Interviewer: The target is a dinitrogenase iron-molybdenum cofactor biosynthesis domain-containing protein from Oceanispirochaeta.

Target sequence: MILALCSKGTDLDSELDERFGRCENFLIYDTEEETFLSLKNMAKDEAGGAGLLAVQLIVDQGAGVLIAPEVGPQGMDALIQFGIPVFKQGKSKTANAAIKAWSNHQLPLIEKNKSTGLRRA

Starting minibinder: MESKEELKEELEQLIRDFSEFVDEASKILGRNKGFRLLRRLARRRIRRARRVARRGGRRGLRRYVRFFRRYIRLFRAVVEELLRAQ

Here is the predicted structure of the unmutated complex.
Amino acid sequence: MILALCSKGTDLDSELDERFGRCENFLIYDTEEETFLSLKNMAKDEAGGAGLLAVQLIVDQGAGVLIAPEVGPQGMDALIQFGIPVFKQGKSKTANAAIKAWSNHQLPLIEKNKSTGLRRA
Amino acid sequence: MESKEELKEELEQLIRDFSEFVDEASKILGRNKGFRLLRRLARRRIRRARRVARRGGRRGLRRYVRFFRRYIRLFRAVVEELLRAQ
Repeated sequence: MILALCSKGTDLDSELDERFGRCENFLIYDTEEETFLSLKNMAKDEAGGAGLLAVQLIVDQGAGVLIAPEVGPQGMDALIQFGIPVFKQGKSKTANAAIKAWSNHQLPLIEKNKSTGLRRA
Repeated sequence: MESKEELKEELEQLIRDFSEFVDEASKILGRNKGFRLLRRLARRRIRRARRVARRGGRRGLRRYVRFFRRYIRLFRAVVEELLRAQ
């Protein structure tokens, strides 16, 4: 399973970022090989499109799961189309903590909130 | 039901159309850091798509064509957002 995470740093002991589309780095973790890579989020300062660009990057890395803070409605729609479930990173401080919590089924699945989209339309 | 040859031809057409789109977007967004990343990813994806077109069986081609259409749609949406933000 390939996990994607949002991080302030470049290794698994790094603090998780509280932003999805504008995080400093994405960490891509292979649970089977127990290896990872980090990707600088070159689009974090874009005036628009950062959330969709983040999804594009995650899709290109072959991620099957995203562990993240909140994801905007366009990003959630795209992730659903690619079959990539999103789990709430919650109070986990580091990528390692979030990966462990996810593997123990302790992170809640984030579902698209239709009422949020309707209120904003 | 699409044959292997029809799926291969469909994938090759998608590759040509996508390559052209990337090149056209580059004329406008070539200095945009987010787009430079997207373009690098797109070129890698195109190389992969060409390998699938050469070696894929019918079911593999069908799955990849479906994936590649979604990929292109997302890419176009990102380009639209980057253009809107300029």

Designer: Every structure and outcome here is a model's prediction, not a laboratory measurement.

Interviewer: What happens with L38M in the binder's helix 2 and E81D in helix 3?

Designer: Predicted binding is greatly reduced. Met38 still lies against the target's Leu53 and Gln56, and Asp81 against its Gly49, so the contacts don't explain the drop.

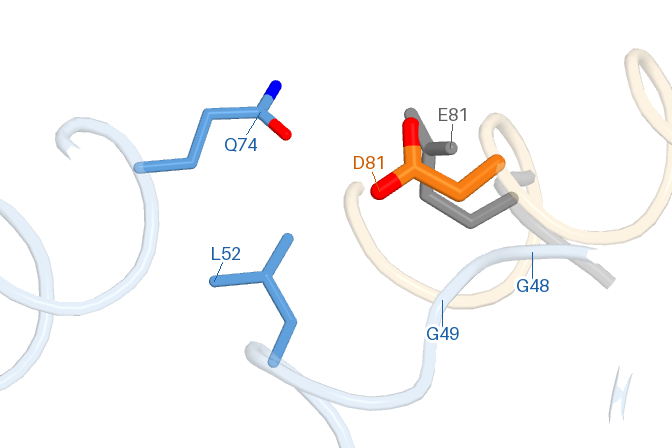
E81D near target Gly49, Leu52 and Gln74, with the old side chain gray, the new one orange and target residues blue. Only one of the repeated predictions is pictured each time, with dashes for its possible hydrogen bonds; the text counts only contacts that most of the models share.

Interviewer: And R45Q, in helix 2?

Designer: It underperforms the start in silico. Arg45's salt bridge to target Asp60 becomes a neutral hydrogen bond, which probably holds less firmly.

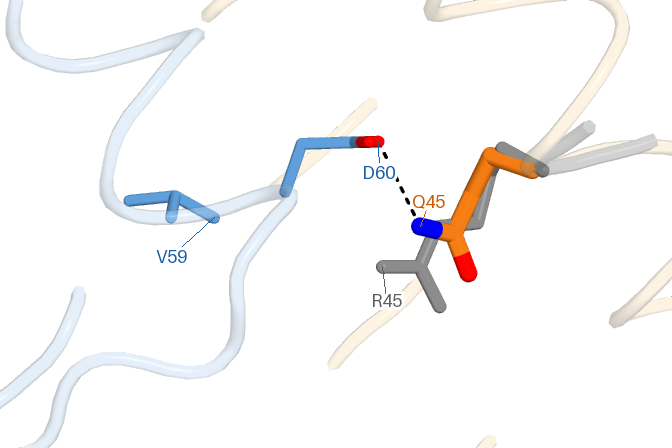
R45Q beside target Val59 and Asp60.

Interviewer: How about R73Q with L74Y, in helix 3?

Designer: That design comes out far behind in the prediction, with no reliable placement on the target. Arg73 hydrogen-bonded to target Gln81, while Leu74 nestled among target Leu52, Val55, Gln56 and Phe82. Tyrosine may be too bulky there, though either change could be responsible.

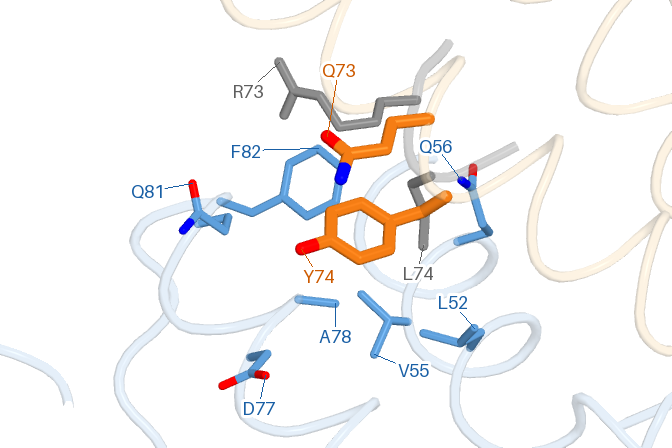
L74Y and R73Q near target Leu52, Val55, Gln56, Gln81 and Phe82.

Interviewer: What about R70Y and A85L, on the same helix?

Designer: Binding is much less likely, by the model, which cannot settle on an arrangement. Arg70 hydrogen-bonded to the backbone of target Gln81 and leaned on Phe82, while Ala85 touched target Ala47. A rigid ring or a larger leucine might crowd those sites.

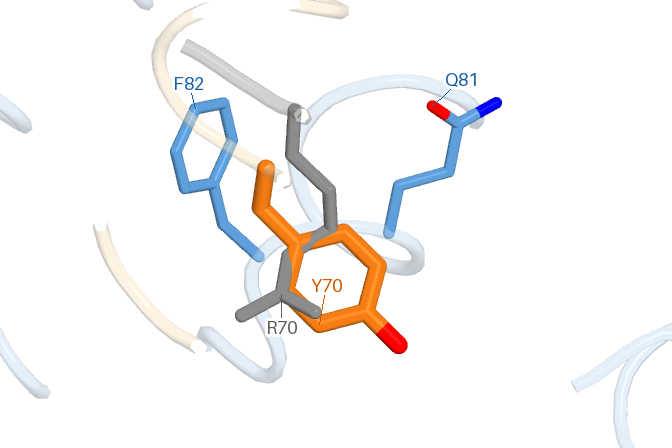
R70Y beside target Gln81 and Phe82.

Interviewer: How does R45M do?

Designer: It is predicted to bind worse than the start. Methionine only grazes target Asp60 and cannot form a salt bridge. Together with the glutamine result, that suggests the positive charge helps in this setting.

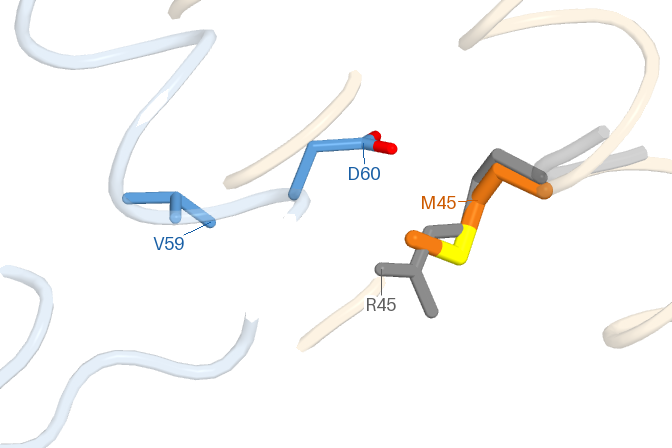
R45M beside target Val59 and Asp60.

Interviewer: And R70A with V78I, in helix 3?

Designer: This outperforms the start in silico and becomes the running best. Ala70 gives up target Gln81 but still touches Phe82. Ile78 keeps valine's contacts with target Leu52 and Leu53 and also reaches Gln56, which the binder's Phe75 lets go. Fuller hydrophobic packing may help, but neither change is tested alone.

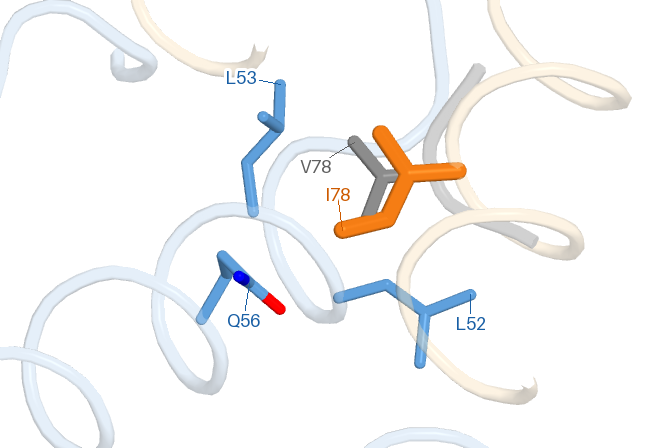
V78I against target Leu52, Leu53 and Gln56.

Interviewer: What does L41R, in helix 2, do on top of that?

Designer: Predicted binding is improved, making this the running best. Leu41 rested against target Asp60, a poor partner for a greasy side chain. Arg41 lies along target Gln56 and Leu57, hydrogen-bonding to Gln56 and the Leu53 backbone. Its long stem and polar tip seem to suit this mixed surface. The binder's Glu81 also gains a hydrogen bond to the backbone of target Gly49.

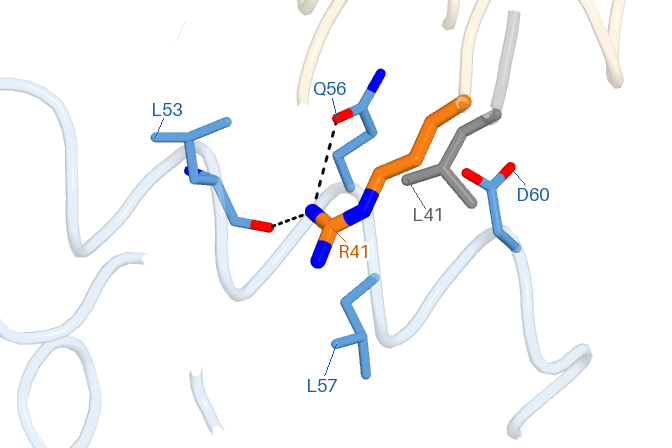
L41R among target Leu53, Gln56, Leu57 and Asp60.

Interviewer: What about N32T, in the loop before helix 2, with L37F in that helix?

Designer: They fall far behind the running best in the prediction. Asn32 brushed target Glu46, Thr32 has no lasting partner, and Phe37 touches target Met42 as leucine did. The binder's Arg41 gains a salt bridge to target Asp60, but its Glu81 loses the backbone bond and Ala85 leaves target Ala47. The binder may have shifted.

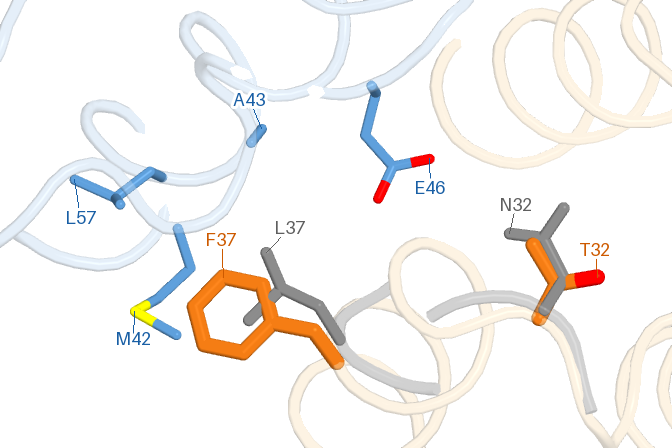
L37F and N32T near target Met42, Ala43, Glu46 and Leu57.

Interviewer: And L38I, R73Q and E81R together?

Designer: The design is predicted to bind worse. Ile38 adds contact with target Gln56, but Gln73 loses the hydrogen bond to target Gln81. Arg81 bonds to target Gln74 instead of the Gly49 backbone and leaves Leu52. The losses may outweigh the gains.

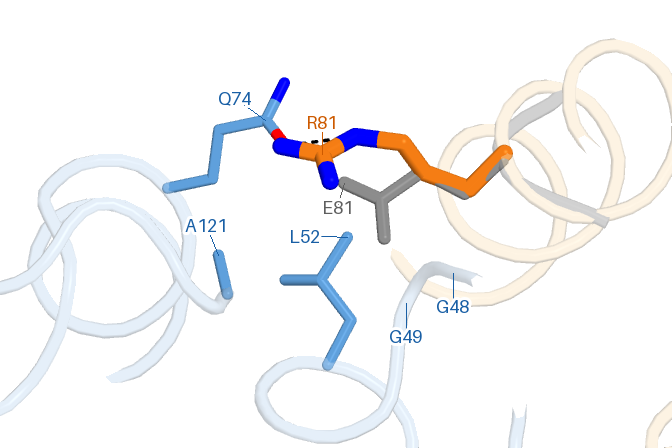
E81R near target Gly49, Leu52 and Gln74.

Interviewer: How do E81D and L82V fare, late in helix 3?

Designer: Predicted binding drops sharply. Asp81 loses the backbone bond to target Gly49 and the contact with Leu52, while position 82 stays marginal. Helix 2 also loses its hold on target Met42, Glu46 and the Leu53 backbone, so the disturbance seems to spread.

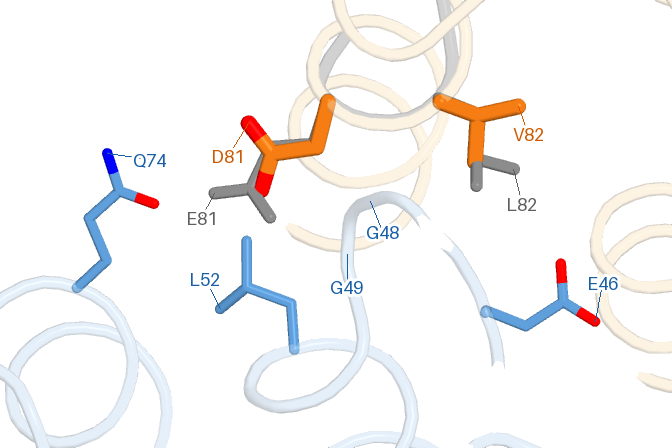
E81D and L82V near target Glu46, Gly48, Gly49 and Leu52.

Interviewer: What of R41E, E81D and A85N?

Designer: They underperform heavily in silico, leaving no dependable binding geometry. Glutamate cannot donate Arg41's hydrogen bonds and would put negative charge near target Asp60. That is a plausible cause, though the other changes also alter residues that touched the target's loop.

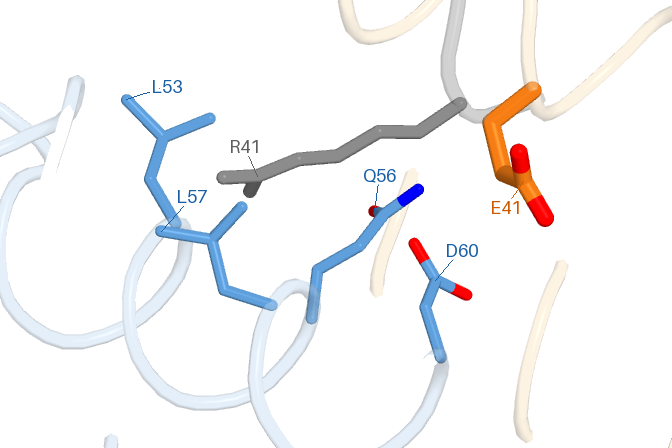
R41E near target Leu53, Gln56, Leu57 and Asp60.

Interviewer: And K33F, L38A and R45Q, all in helix 2?

Designer: This design comes out ahead in the prediction, and all its changes pass into the running best. Lys33 hardly met target Glu46, whereas Phe33 covers both Met42 and Glu46. Ala38 trades contact with target Leu53 for a hydrogen bond to Gln56 involving backbone. Gln45 gives up the salt bridge to target Asp60. R45Q alone was unfavorable earlier, so its partners may be compensating.

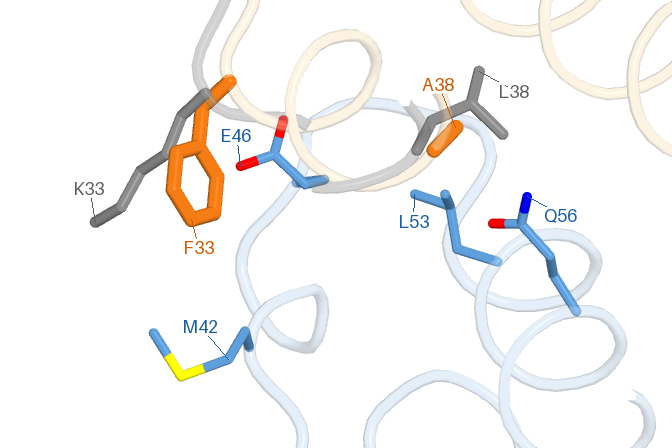
L38A and K33F near target Met42, Glu46, Leu53 and Gln56.

Interviewer: What happens with F67A, Y71H and A77Y, in helix 3?

Designer: Binding becomes far less likely, by the model, and no convincing complex forms. Phe67 and Tyr71 covered target Val59 and Phe82, and Tyr71 hydrogen-bonded to target Gln56 and Asp60. Shrinking both probably strips that cover, while Tyr77 adds bulk where alanine just skimmed target Leu52.

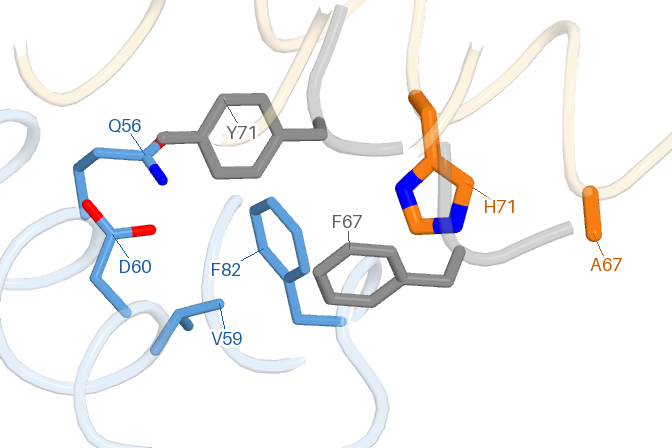
Y71H and F67A near target Gln56, Val59, Asp60 and Phe82.

Interviewer: And L74R with I78S?

Designer: The pair is predicted to bind much worse, with its position on the target uncertain. Leu74 and Ile78 covered the hydrophobic patch of target Leu52, Leu53, Val55 and Phe82. A charge and a small polar group are presumably poor substitutes.

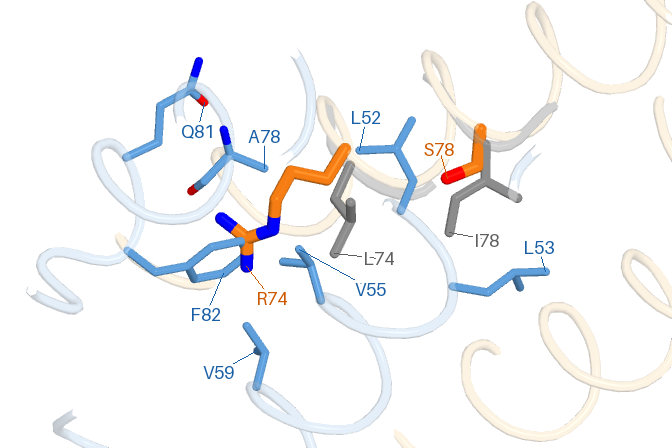
L74R and I78S, laid onto the earlier design's pose, near target Leu52, Leu53, Val55 and Phe82.

Interviewer: How about A42V in helix 2 with F67L?

Designer: Predicted binding is essentially unchanged, so the running best stands. Val42, like alanine, only brushes target Gln56. Leu67 keeps target Phe82 but loses Val59, suggesting that the ring is not essential.

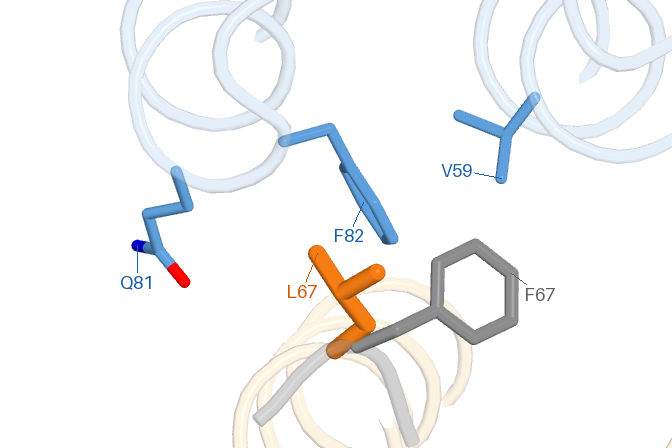
F67L near target Val59, Gln81 and Phe82.

Interviewer: What does E81N do?

Designer: It comes out about level in the prediction and is not kept. In the running best, Glu81 touches target Gly49 and hydrogen-bonds to Gln74, and asparagine does both. Negative charge seems unnecessary, and since asparagine is as short as aspartate, length alone is unlikely to explain the designs containing E81D.

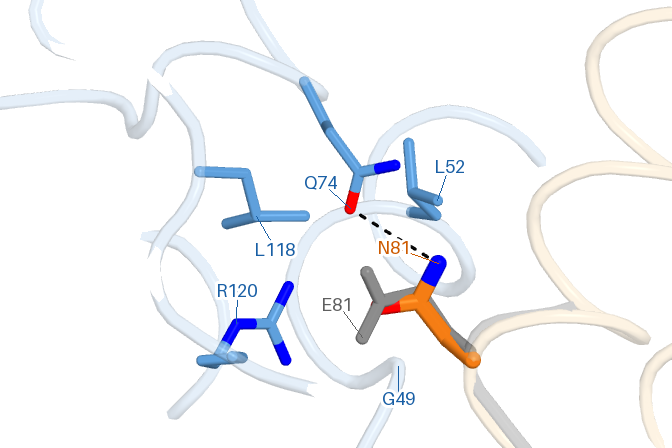
E81N near target Gly49, Leu52 and Gln74.

Interviewer: And R41Y with F75Q and E81D?

Designer: That underperforms the running best in silico. Tyr41 rests on target Gln56 and Asp60 without arginine's hydrogen bonds, and Asp81 loses the bond to target Gln74. Gln75, in helix 3, gains one to target Gln56, apparently too little to compensate.

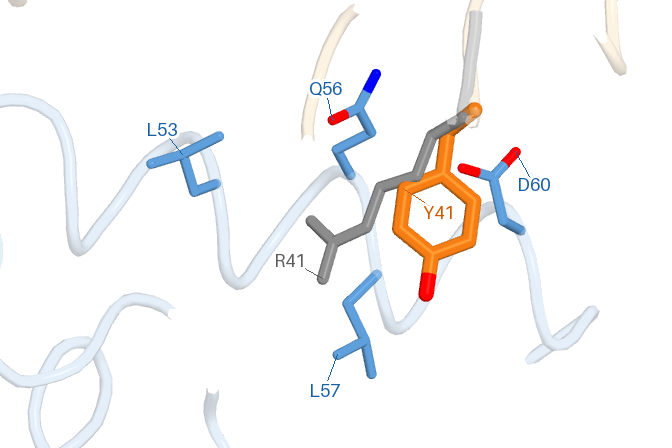
R41Y among target Leu53, Gln56, Leu57 and Asp60.

Interviewer: What about L37I, F67I and L74I?

Designer: Predicted binding is greatly reduced. Ile67 loses target Val59 and the binder's Phe33 slips off target Glu46, yet Ile37 adds target Ala43 and Ile74 adds target Ala78. The contacts don't explain so large a drop, though isoleucine's branching near the backbone may fit these helical sites less well.

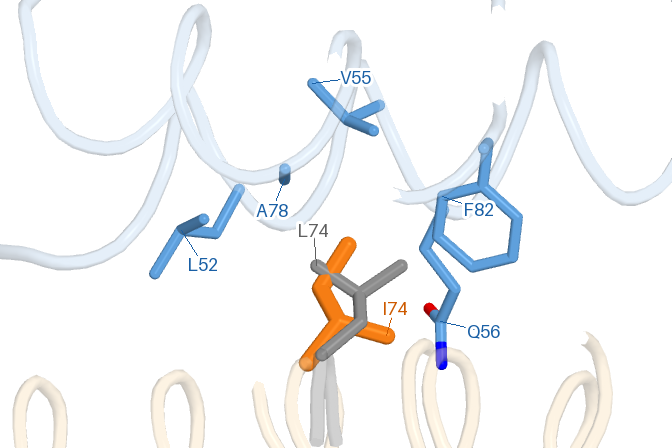
L74I among target Leu52, Val55, Gln56, Ala78 and Phe82.

Interviewer: Which design is best overall?

Designer: The one carrying K33F, L38A, L41R, R45Q, R70A and V78I. It is predicted to bind far better than the start, with a confidently modelled interface.

Its sequence: MESKEELKEELEQLIRDFSEFVDEASKILGRNFGFRLARRRARRQIRRARRVARRGGRRGLRRYVRFFRAYIRLFRAIVEELLRAQ

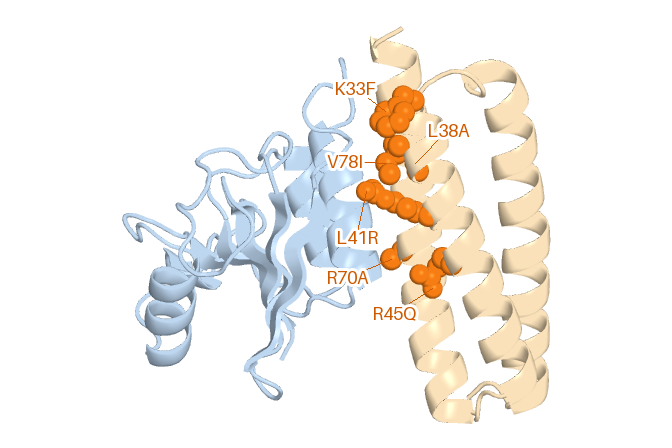
The final complex, with the target pale blue, the binder pale orange and side chains that differ from the start as orange spheres.

Interviewer: What does this target want from a binder?

Designer: The predictions favor hydrophobic cover from helix 3: Leu74 and Ile78 over target Leu52, Leu53 and Val55, and phenylalanine or perhaps leucine at 67 against target Phe82. Around target Gln56 they favor side chains that both pack and hydrogen-bond, namely Tyr71, which also reaches target Asp60, and Arg41, the only change to improve predicted binding by itself.

At the edges, the best design places Phe33 and Leu37 on target Met42, pairs Arg73 with target Gln81, and keeps alanine at 38, 70 and 85. Binder position 81 accepts glutamate or asparagine, bonding to target Gln74.

The predictions discourage replacing Leu74 or Arg41, shrinking 67 and 71 together, and putting aspartate at 81, though all of those warnings come from combined changes. Removing Arg45's salt bridge is also unfavorable on its own, and comes out ahead only alongside K33F and L38A.